# Side-chain choices for a nanobody against a viral eIF4E

The site on eukaryotic translation initiation factor 4E (eIF4E) from Virus NIOZ-UU159 poses a problem of mixed chemistry. Aromatic and aliphatic side chains lie among hydroxyls and charges, spread across strands, loops and a helical surface. A binder has to cover the greasy parts while compensating any polar group it takes away from water.

Target sequence: MSSHNYINDVWSLYFHDPYDMNWDAGSYKFITTISSVEDYVNIFKAFEDLWQRGMFFIMREHIMPRWEDENNINGGCLSFKVNKPDCSDKLFEITSMILGETMGTTDVISMNINGLSISPKKNYHIIRIWLKNNDKANKNLYNLRVHPYSVIMYKSHNE

Starting nanobody (VHH) sequence: EVQLVESGGGVVQPGGSLRLSCAASGFSGGIYGMYWYRQAAGIERELIASINIDGKPNYVDSVKGRFTISRDNSENTMYLQMNSLRAEDTGLYYCAALILNPDPDAESYLSQYWGQGTLVTVSS

Predicted starting complex, target first:
């Protein structure tokens, strides 16, 4: 008998202090892994008040949230702004789709996602979706539902 | 002031066991994660085990099946049960914790704190 609803992959949660100017590998604080729906729901509840107050990264296990990682170096990030009141709900929605492998319009497109991150700004937050390959960066390949005034931008790590 | 105090290190024969403890005190915010790191001579400190606020453990491959992390929330104490110890487990073992800064206006609302370390020597 199983007590958990396992998701397709194992994901690592990292924290980075938004005021820490050091971006080497040691500056990312590993928090925990997420391997089940139960893990995900519990983490989201535990961090309910914190998602808007720091830089958080949810990456496939063994992928560091750095462009220099071999899995990131040929890709980039899709990014968009989220207003502070909407942040928790939008983050939950997007994370649910990514962990569930339903963010891509096909399975291949979903597997091109290495992770996501959220970064606080003064008046808004930036959500970034980390992609493995630049050649799958067209936003229409992804099931993103963003506010009509939000522009989805893509930036390659190696441009 | 936040303090993490490790104990339980010592000298043990290969194949033996040790139980490390880390007691946390001096904080008013929640503990969001507790961690064991180890540092062998001449090597960078490495994370080996963690336990999050919900009690979910995580381990690196080199210790899976041999080490068990646990947490007693009532005493804010974390434990590491180390079994089937090997010579390569020798090193300085550090406790770390990720603790919420209780000031809602703080720029760094989660901070990582460290203990001073406890020495584990596995030698025949």
């Amino acid at each position: 008998m199983s007590s958990h609803n396992y998701i397709n992959d194992v994901w690592s949660l990292y924290f980075h202090d938004p005021y820490d100017m050091n971006w080497d590998a040691g500056s990312y604080k590993f928090i925990t892994t997420i391997s089940s729906v139960e893990d995900y729901v519990n983490i989201f509840k535990a961090f309910e008040d914190l998602w808007q107050r720091g830089m958080f990264f949810i990456m496939r296990e063994h992928i560091m949230p750095r462009w220099e990682d071999e899995n990131n170096i040929n890709g980039g990030c899709l990014s968009f702004k989220v207003n502070k009141p909407d942040c928790s709900d939008k983050l939950f929605e997007i994370t649910s789709m990514i962990l569930g492998e339903t963010m891509g319009t096909t399975d291949v497109i979903s597997m091109n996602i290495n992770g996501l991150s959220i970064s606080p700004k003064k008046n808004y937050h930036i959500i970034r979706i980390w992609l493995k390959n630049n050649d799958k960066a067209n936003k229409n390949l992804y099931n993103l539902r963003v506010h009509p005034y939000s522009v989805i931008m893509y930036k390659s790590h190696n441009e | 002031e936040v303090q993490l105090v490790e104990s339980g290190g010592g000298v043990v024969q290969p194949g033996g066991s040790l139980r490390l403890s880390c007691a946390a005190s001096g904080f008013s915010g929640g503990i969001y994660g507790m961690y064991w790191y180890r540092q062998a001579a001449g090597i960078e400190r490495e994370l080996i085990a963690s336990i999050n606020i919900d009690g979910k453990p995580n381990y690196v491959d080199s210790v899976k099946g041999r080490f068990t992390i646990s947490r007693d929330n009532s005493e804010n104490t974390m434990y590491l049960q180390m079994n089937s110890l090997r010579a390569e487990d020798t090193g300085l073992y550090y406790c770390a914790a990720l603790i919420l800064n209780p000031d809602p206006d703080a720029e760094s609302y989660l901070s990582q704190y460290w203990g001073q370390g406890t020495l584990v020597t596995v030698s025949s």

None of these binders has been made or assayed, and all structures and outcomes are computed. Numbering is sequential along each chain, with no antibody scheme applied. Residues belong to the binder unless marked as the target's. Each candidate is built on and compared with the working design, the best sequence so far.

## P104Q

The modelled interface after P104Q, in CDR3, is plausibly less stable, and the start remains the working design. Neither sequence can be placed reliably on the target, so contacts cannot explain the difference.

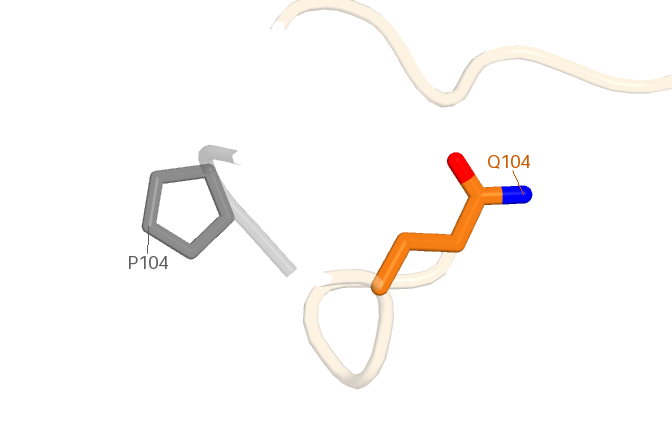
P104Q with the old binder laid onto the new pose, the old side chain gray and the new one orange; target residues, blue elsewhere, are too distant to be drawn. These views use one predicted model apiece and draw its polar contacts as dashes; some don't hold up in repeat predictions, and the text doesn't count them.

## I53T and L100T

With I53T in CDR2 and L100T in CDR3, the binder is predicted to underperform the working design. Both trade a hydrophobic side chain for a small polar one, but the binding geometry stays uncertain and offers no explanation. Neither is kept.

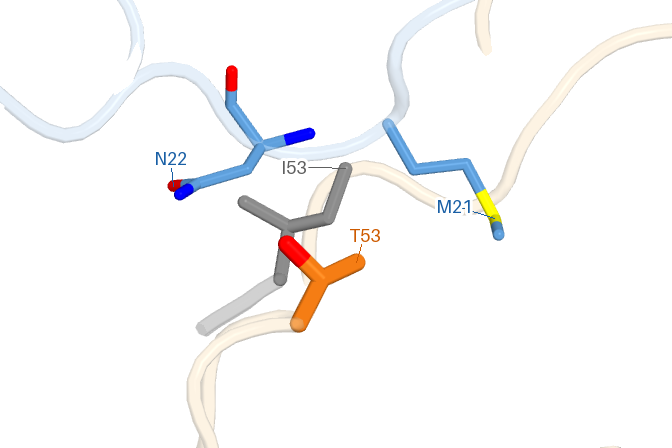
I53T near target M21 and N22, with the old binder laid onto the new pose.

## N52D and Y109P

N52D with Y109P seems to enhance predicted affinity greatly, and this candidate becomes the working design. The binder now has a well-defined position. In CDR2, D52 hydrogen-bonds to target T32, while P109 in CDR3 rests against target F15, L50 and R53. Proline may both stiffen the loop and supply a compact nonpolar surface, though the credit belongs to the pair.

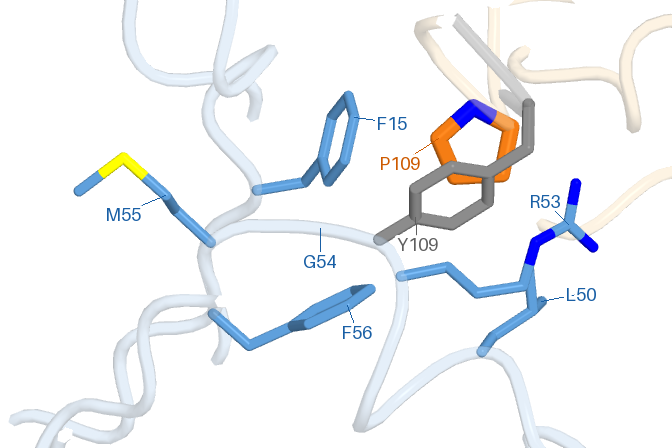
Y109P among target F15, L50, R53 and F56.

## E107W and L110M

After E107W and L110M in CDR3, the computed interface is plausibly less stable, so both are dropped. W107 meets target Y19 as glutamate does. M110 retains target F15 and F56 and adds target L50, while S108 gains a hydrogen bond to target D17. These added contacts leave the decline unexplained.

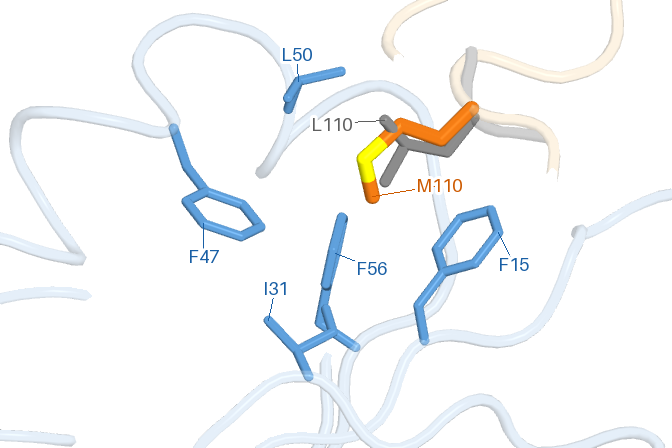
L110M among target F15, I31, F47, L50 and F56.

## N101P

With N101P in place, the binder falls far below the working design in the predictions, and asparagine stays. Neither residue at this CDR3 position holds a steady target contact, yet the pose shifts. New CDR3 contacts appear, but Y32 and Y35 lose hydrogen bonds to the backbone of target A46 and I31, respectively, and K56 no longer lies against target D39. Proline probably reshapes the loop enough to reseat the binder.

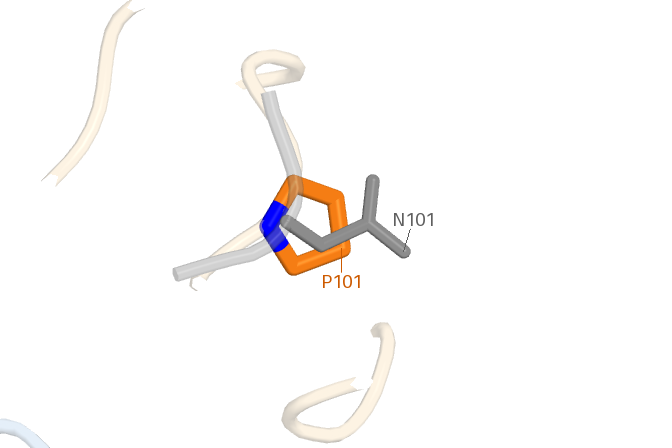
N101P, with no target residue near enough to be drawn.

## D52N and N58H

D52N and N58H in CDR2 seem to diminish predicted affinity and are set aside. N52 keeps the hydrogen bond to target T32, whereas H58 gives up asparagine's bond to target T33 and leans on target F30. That lost bond is a possible cause, but the charge removed at position 52 could also matter.

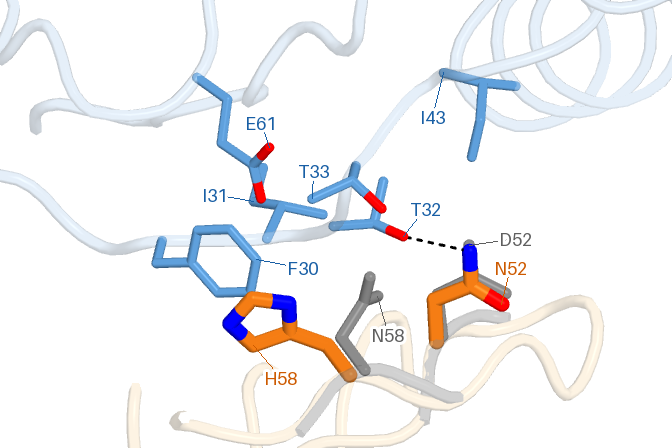
D52N and N58H beside target F30, I31, T32 and T33.

## Y35F and L110I

The interface after Y35F and L110I is predicted to be far less stable, and neither is retained. In the working design, Y35 in CDR1 hydrogen-bonds to the backbone of target F30 and I31, and L110 touches target F15 and F56. The candidate has no dependable placement. Removing the hydroxyl, moving the aliphatic branch point, or both may be responsible.

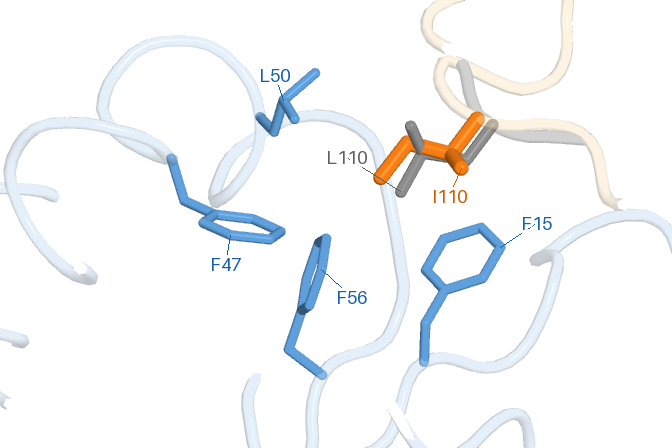
L110I with target F15, F47, L50 and F56.

## G33V

With G33V in CDR1, the binder is predicted to outperform the working design and replaces it. Glycine makes no lasting target contact, while valine reaches target I31, probably filling a small hydrophobic gap beside the strand. N58 also gains contact with target F30. The improvement comes despite Y35 losing its hydrogen bond to target I31, L98 leaving that same residue and L110 leaving target F56.

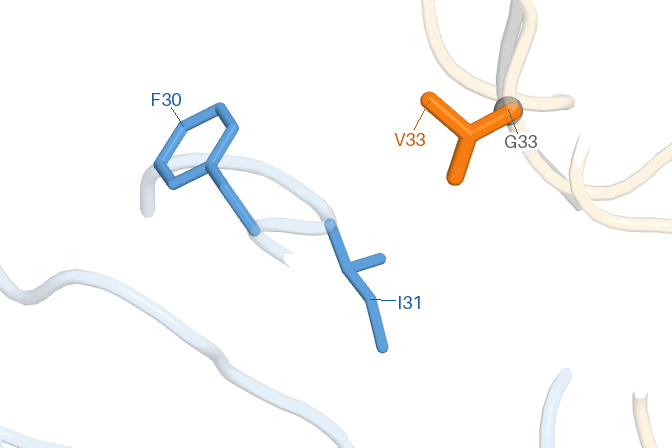
G33V beside target F30 and I31.

## K56H and L110M

K56H with L110M appears to cut predicted affinity sharply, so the working design stands. K56 in CDR2 hydrogen-bonds to target T33 and forms a salt bridge with target D39. Histidine, shorter and mostly neutral, bonds only to target T32, and N58 also loses its bond to target T33. M110 exchanges target L50 for target F56. The broken polar network is the likelier cost, though it is not tested alone.

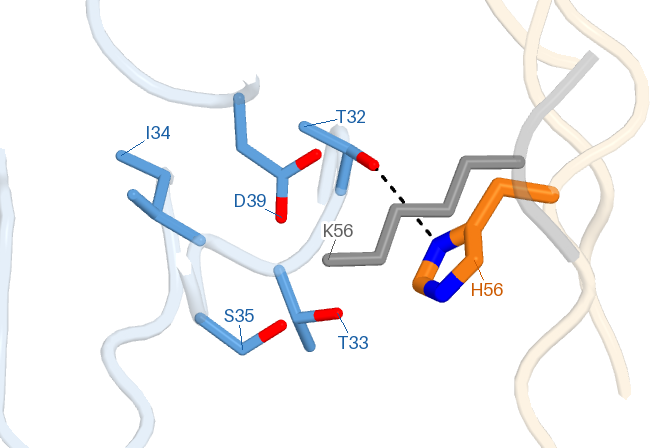
K56H near target T32, T33, S35 and D39.

## Y32W

The modelled interface after Y32W in CDR1 is plausibly less stable, and tyrosine is retained. Both rings lie against target F47 and L50, but tryptophan merely touches target A46, where tyrosine hydrogen-bonds to the backbone. K56 also loses its packing against target D39, and N58 its bond to target T33. This helix seems to prefer a ring tipped with a hydroxyl to a larger one.

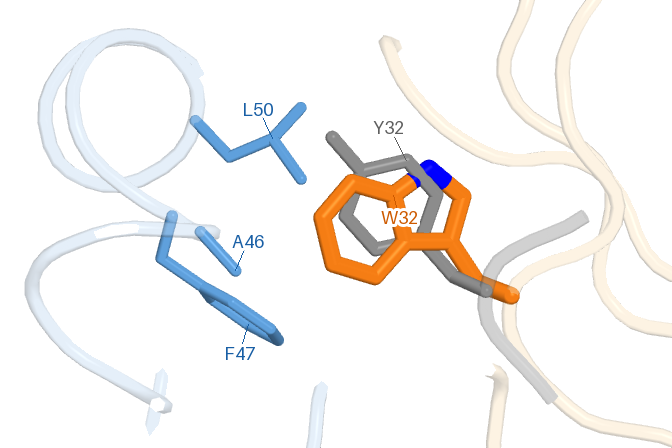
Y32W against target A46, F47 and L50.

## N58Y and Q112K

With N58Y and Q112K in place, the binder is expected to trail the working design by a wide margin, and both are discarded. Beforehand, N58 hydrogen-bonds to target T33, and Q112 in CDR3 to target K29. Afterwards, the binder cannot be positioned with confidence. Tyrosine may crowd the strand, and lysine may repel target K29.

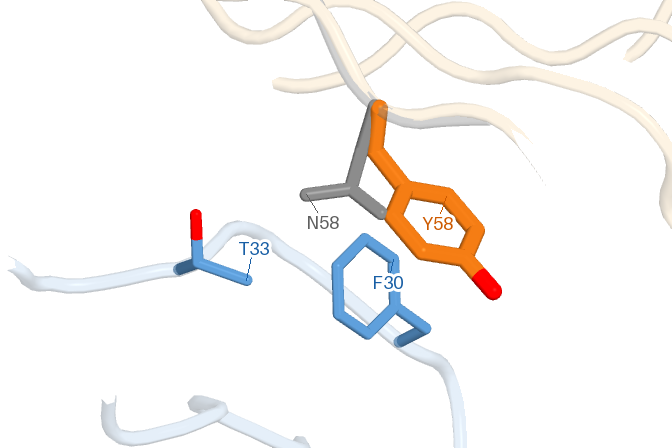
N58Y near target F30 and T33, with the variant laid onto the earlier design's pose.

## P104E and E107R

P104E and E107R seem to diminish computed affinity severely and are not carried forward. In the working design, the P104 backbone hydrogen-bonds to target R53 and E107 lies against target Y19. The candidate's geometry is unresolved, so a loosened loop or an unfavorable charge arrangement is only conjecture.

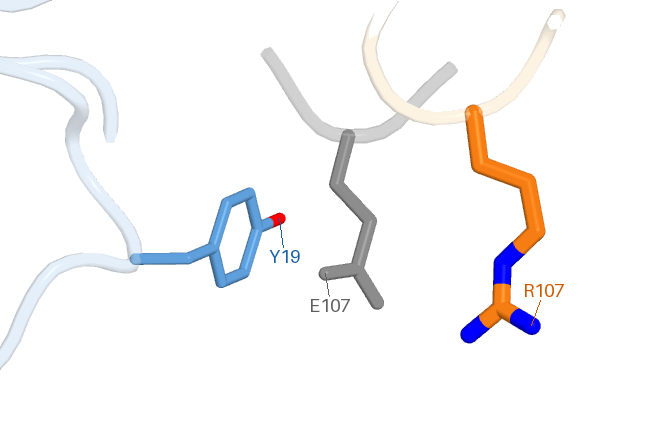
E107R near target Y19, with the variant laid onto the earlier design's pose.

## D54F and E107P

The predicted interface after D54F and E107P is plausibly more stable, and both enter the working design. D54 in CDR2 only grazes target N42 and I43, whereas phenylalanine settles against both and reaches target A46. P107 keeps the contact with target Y19, and the D103 backbone gains a hydrogen bond to target R53. Better nonpolar coverage of the helix and a stiffer CDR3 could each contribute.

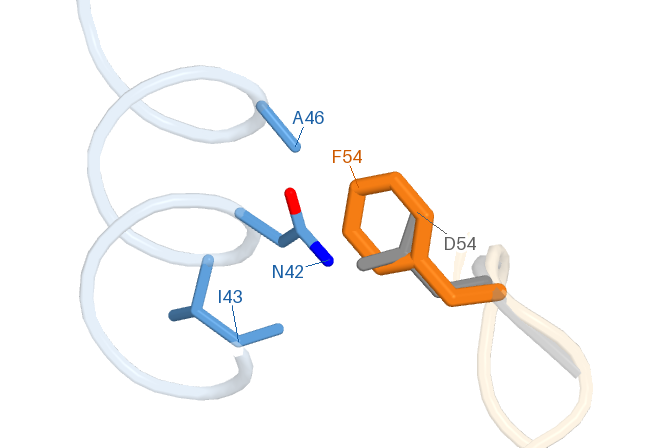
D54F against target N42, I43 and A46.

## P104D and P107Y

With P104D and P107Y, the binder roughly matches the working design in predicted binding, and the prolines stay. D104 preserves the backbone bond to target R53, while Y107 only brushes target Y19 and R53. D103 trades its backbone bond to target R53 for a salt bridge. D105 also pairs with that arginine and bonds through its backbone to target Y19. These polar gains may offset the looser packing.

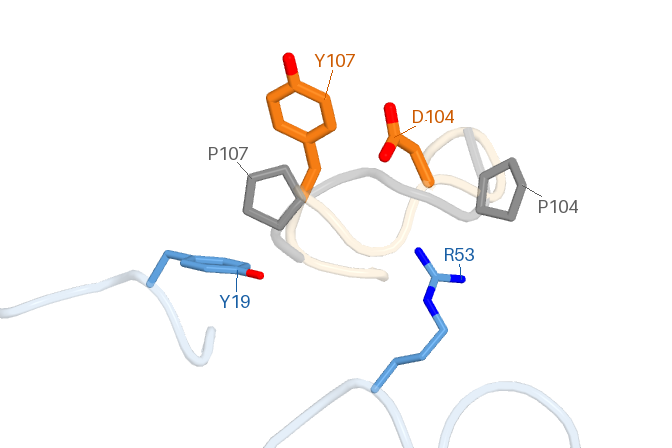
P107Y and P104D beside target Y19 and R53.

## F54M and L110I

F54M with L110I seems to lower modelled affinity, and neither is adopted. M54 keeps target N42 but loses target I43 and A46. I110 keeps target F15 but loses target L50 and F56, and L100 also parts from target L50. Thinner hydrophobic coverage at either position could account for the result.

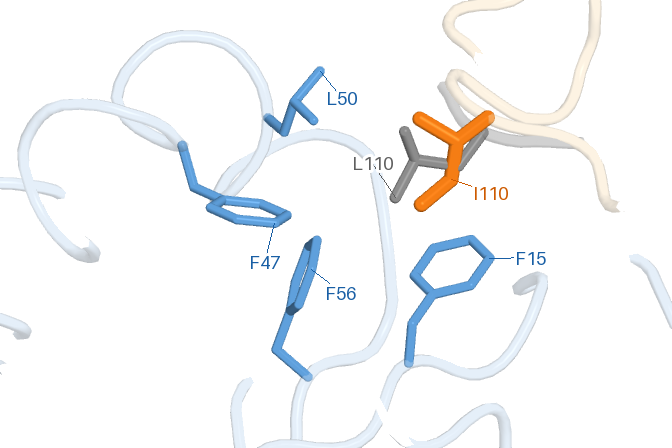
L110I among target F15, F47, L50 and F56.

## Y32W and V33Q

After Y32W and V33Q, the computed interface is plausibly much less stable, leaving the working design unchanged. Tryptophan again forfeits the bond to target A46. Q33 still touches target I31 and hydrogen-bonds to its backbone, but K56 loses its bond to target S35 and its packing against target D39. The drop exceeds that of Y32W alone, hinting that glutamine adds a cost, although the backgrounds differ.

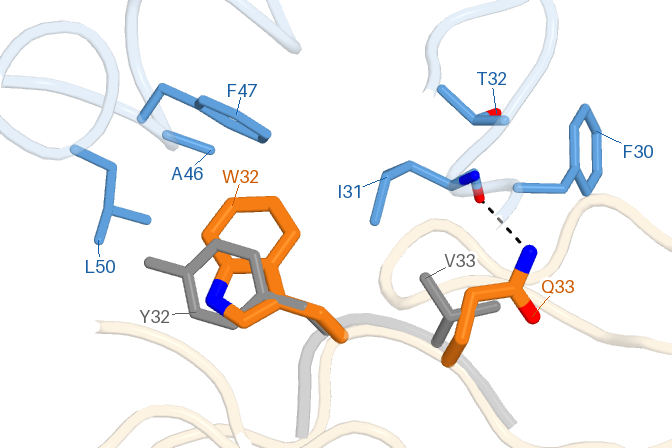
Y32W and V33Q with target I31, A46, F47 and L50.

## P109Y and L110F

With P109Y and L110F in place, the binder is predicted to underperform the working design, which is retained. Y109 exchanges target F15 for target L50 and hydrogen-bonds to the backbone of target R53. F110 adds target F47 to leucine's contacts, while D103 loses its backbone bond to target R53. The larger rings may gain contact at the expense of loop shape.

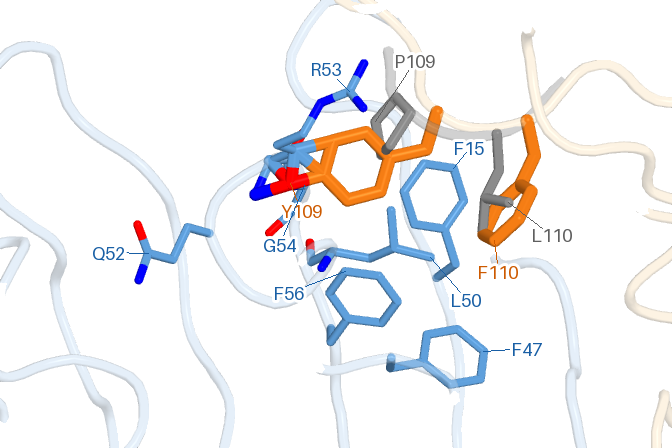
P109Y and L110F among target F15, F47, L50, R53 and F56.

## The resulting design

The best design overall carries G33V, N52D, D54F, E107P and Y109P. It ranks far above the start in predicted binding, and its interface is modelled with confidence.

Final sequence: EVQLVESGGGVVQPGGSLRLSCAASGFSGGIYVMYWYRQAAGIERELIASIDIFGKPNYVDSVKGRFTISRDNSENTMYLQMNSLRAEDTGLYYCAALILNPDPDAPSPLSQYWGQGTLVTVSS

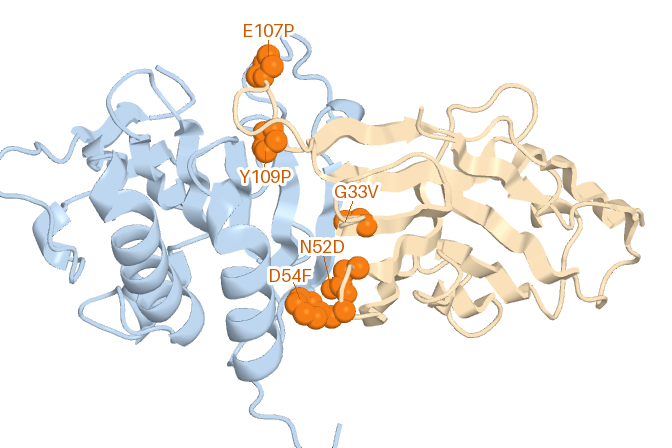
The whole final complex, with the target pale blue, the binder pale orange and side chains that differ from the start as orange spheres.

## What this target wants from a binder

The predictions favor fitted hydrophobic side chains: valine at binder position 33 against target I31, phenylalanine at 54 over target I43 and A46, and leucine at 110 among target F15, L50 and F56. Prolines at 107 and 109 suit the loop that meets target Y19 and R53, although positions 104 and 107 tolerate aspartate and tyrosine together.

They also favor well-placed polar partners. Y32 and Y35 bond to the backbone of target A46 and F30, respectively, D52 to target T32, and Q112 to target K29. K56 supplies a long, positive side chain for target T33, S35 and D39, and position 58 fares best as a small amide.

They disfavor proline at 101, tryptophan at 32, and combinations that disrupt these polar anchors. Extra bulk or extra contacts alone do not ensure better predicted binding. The evidence is most direct at positions 32, 33 and 101, since the other preferences rest largely on paired mutations.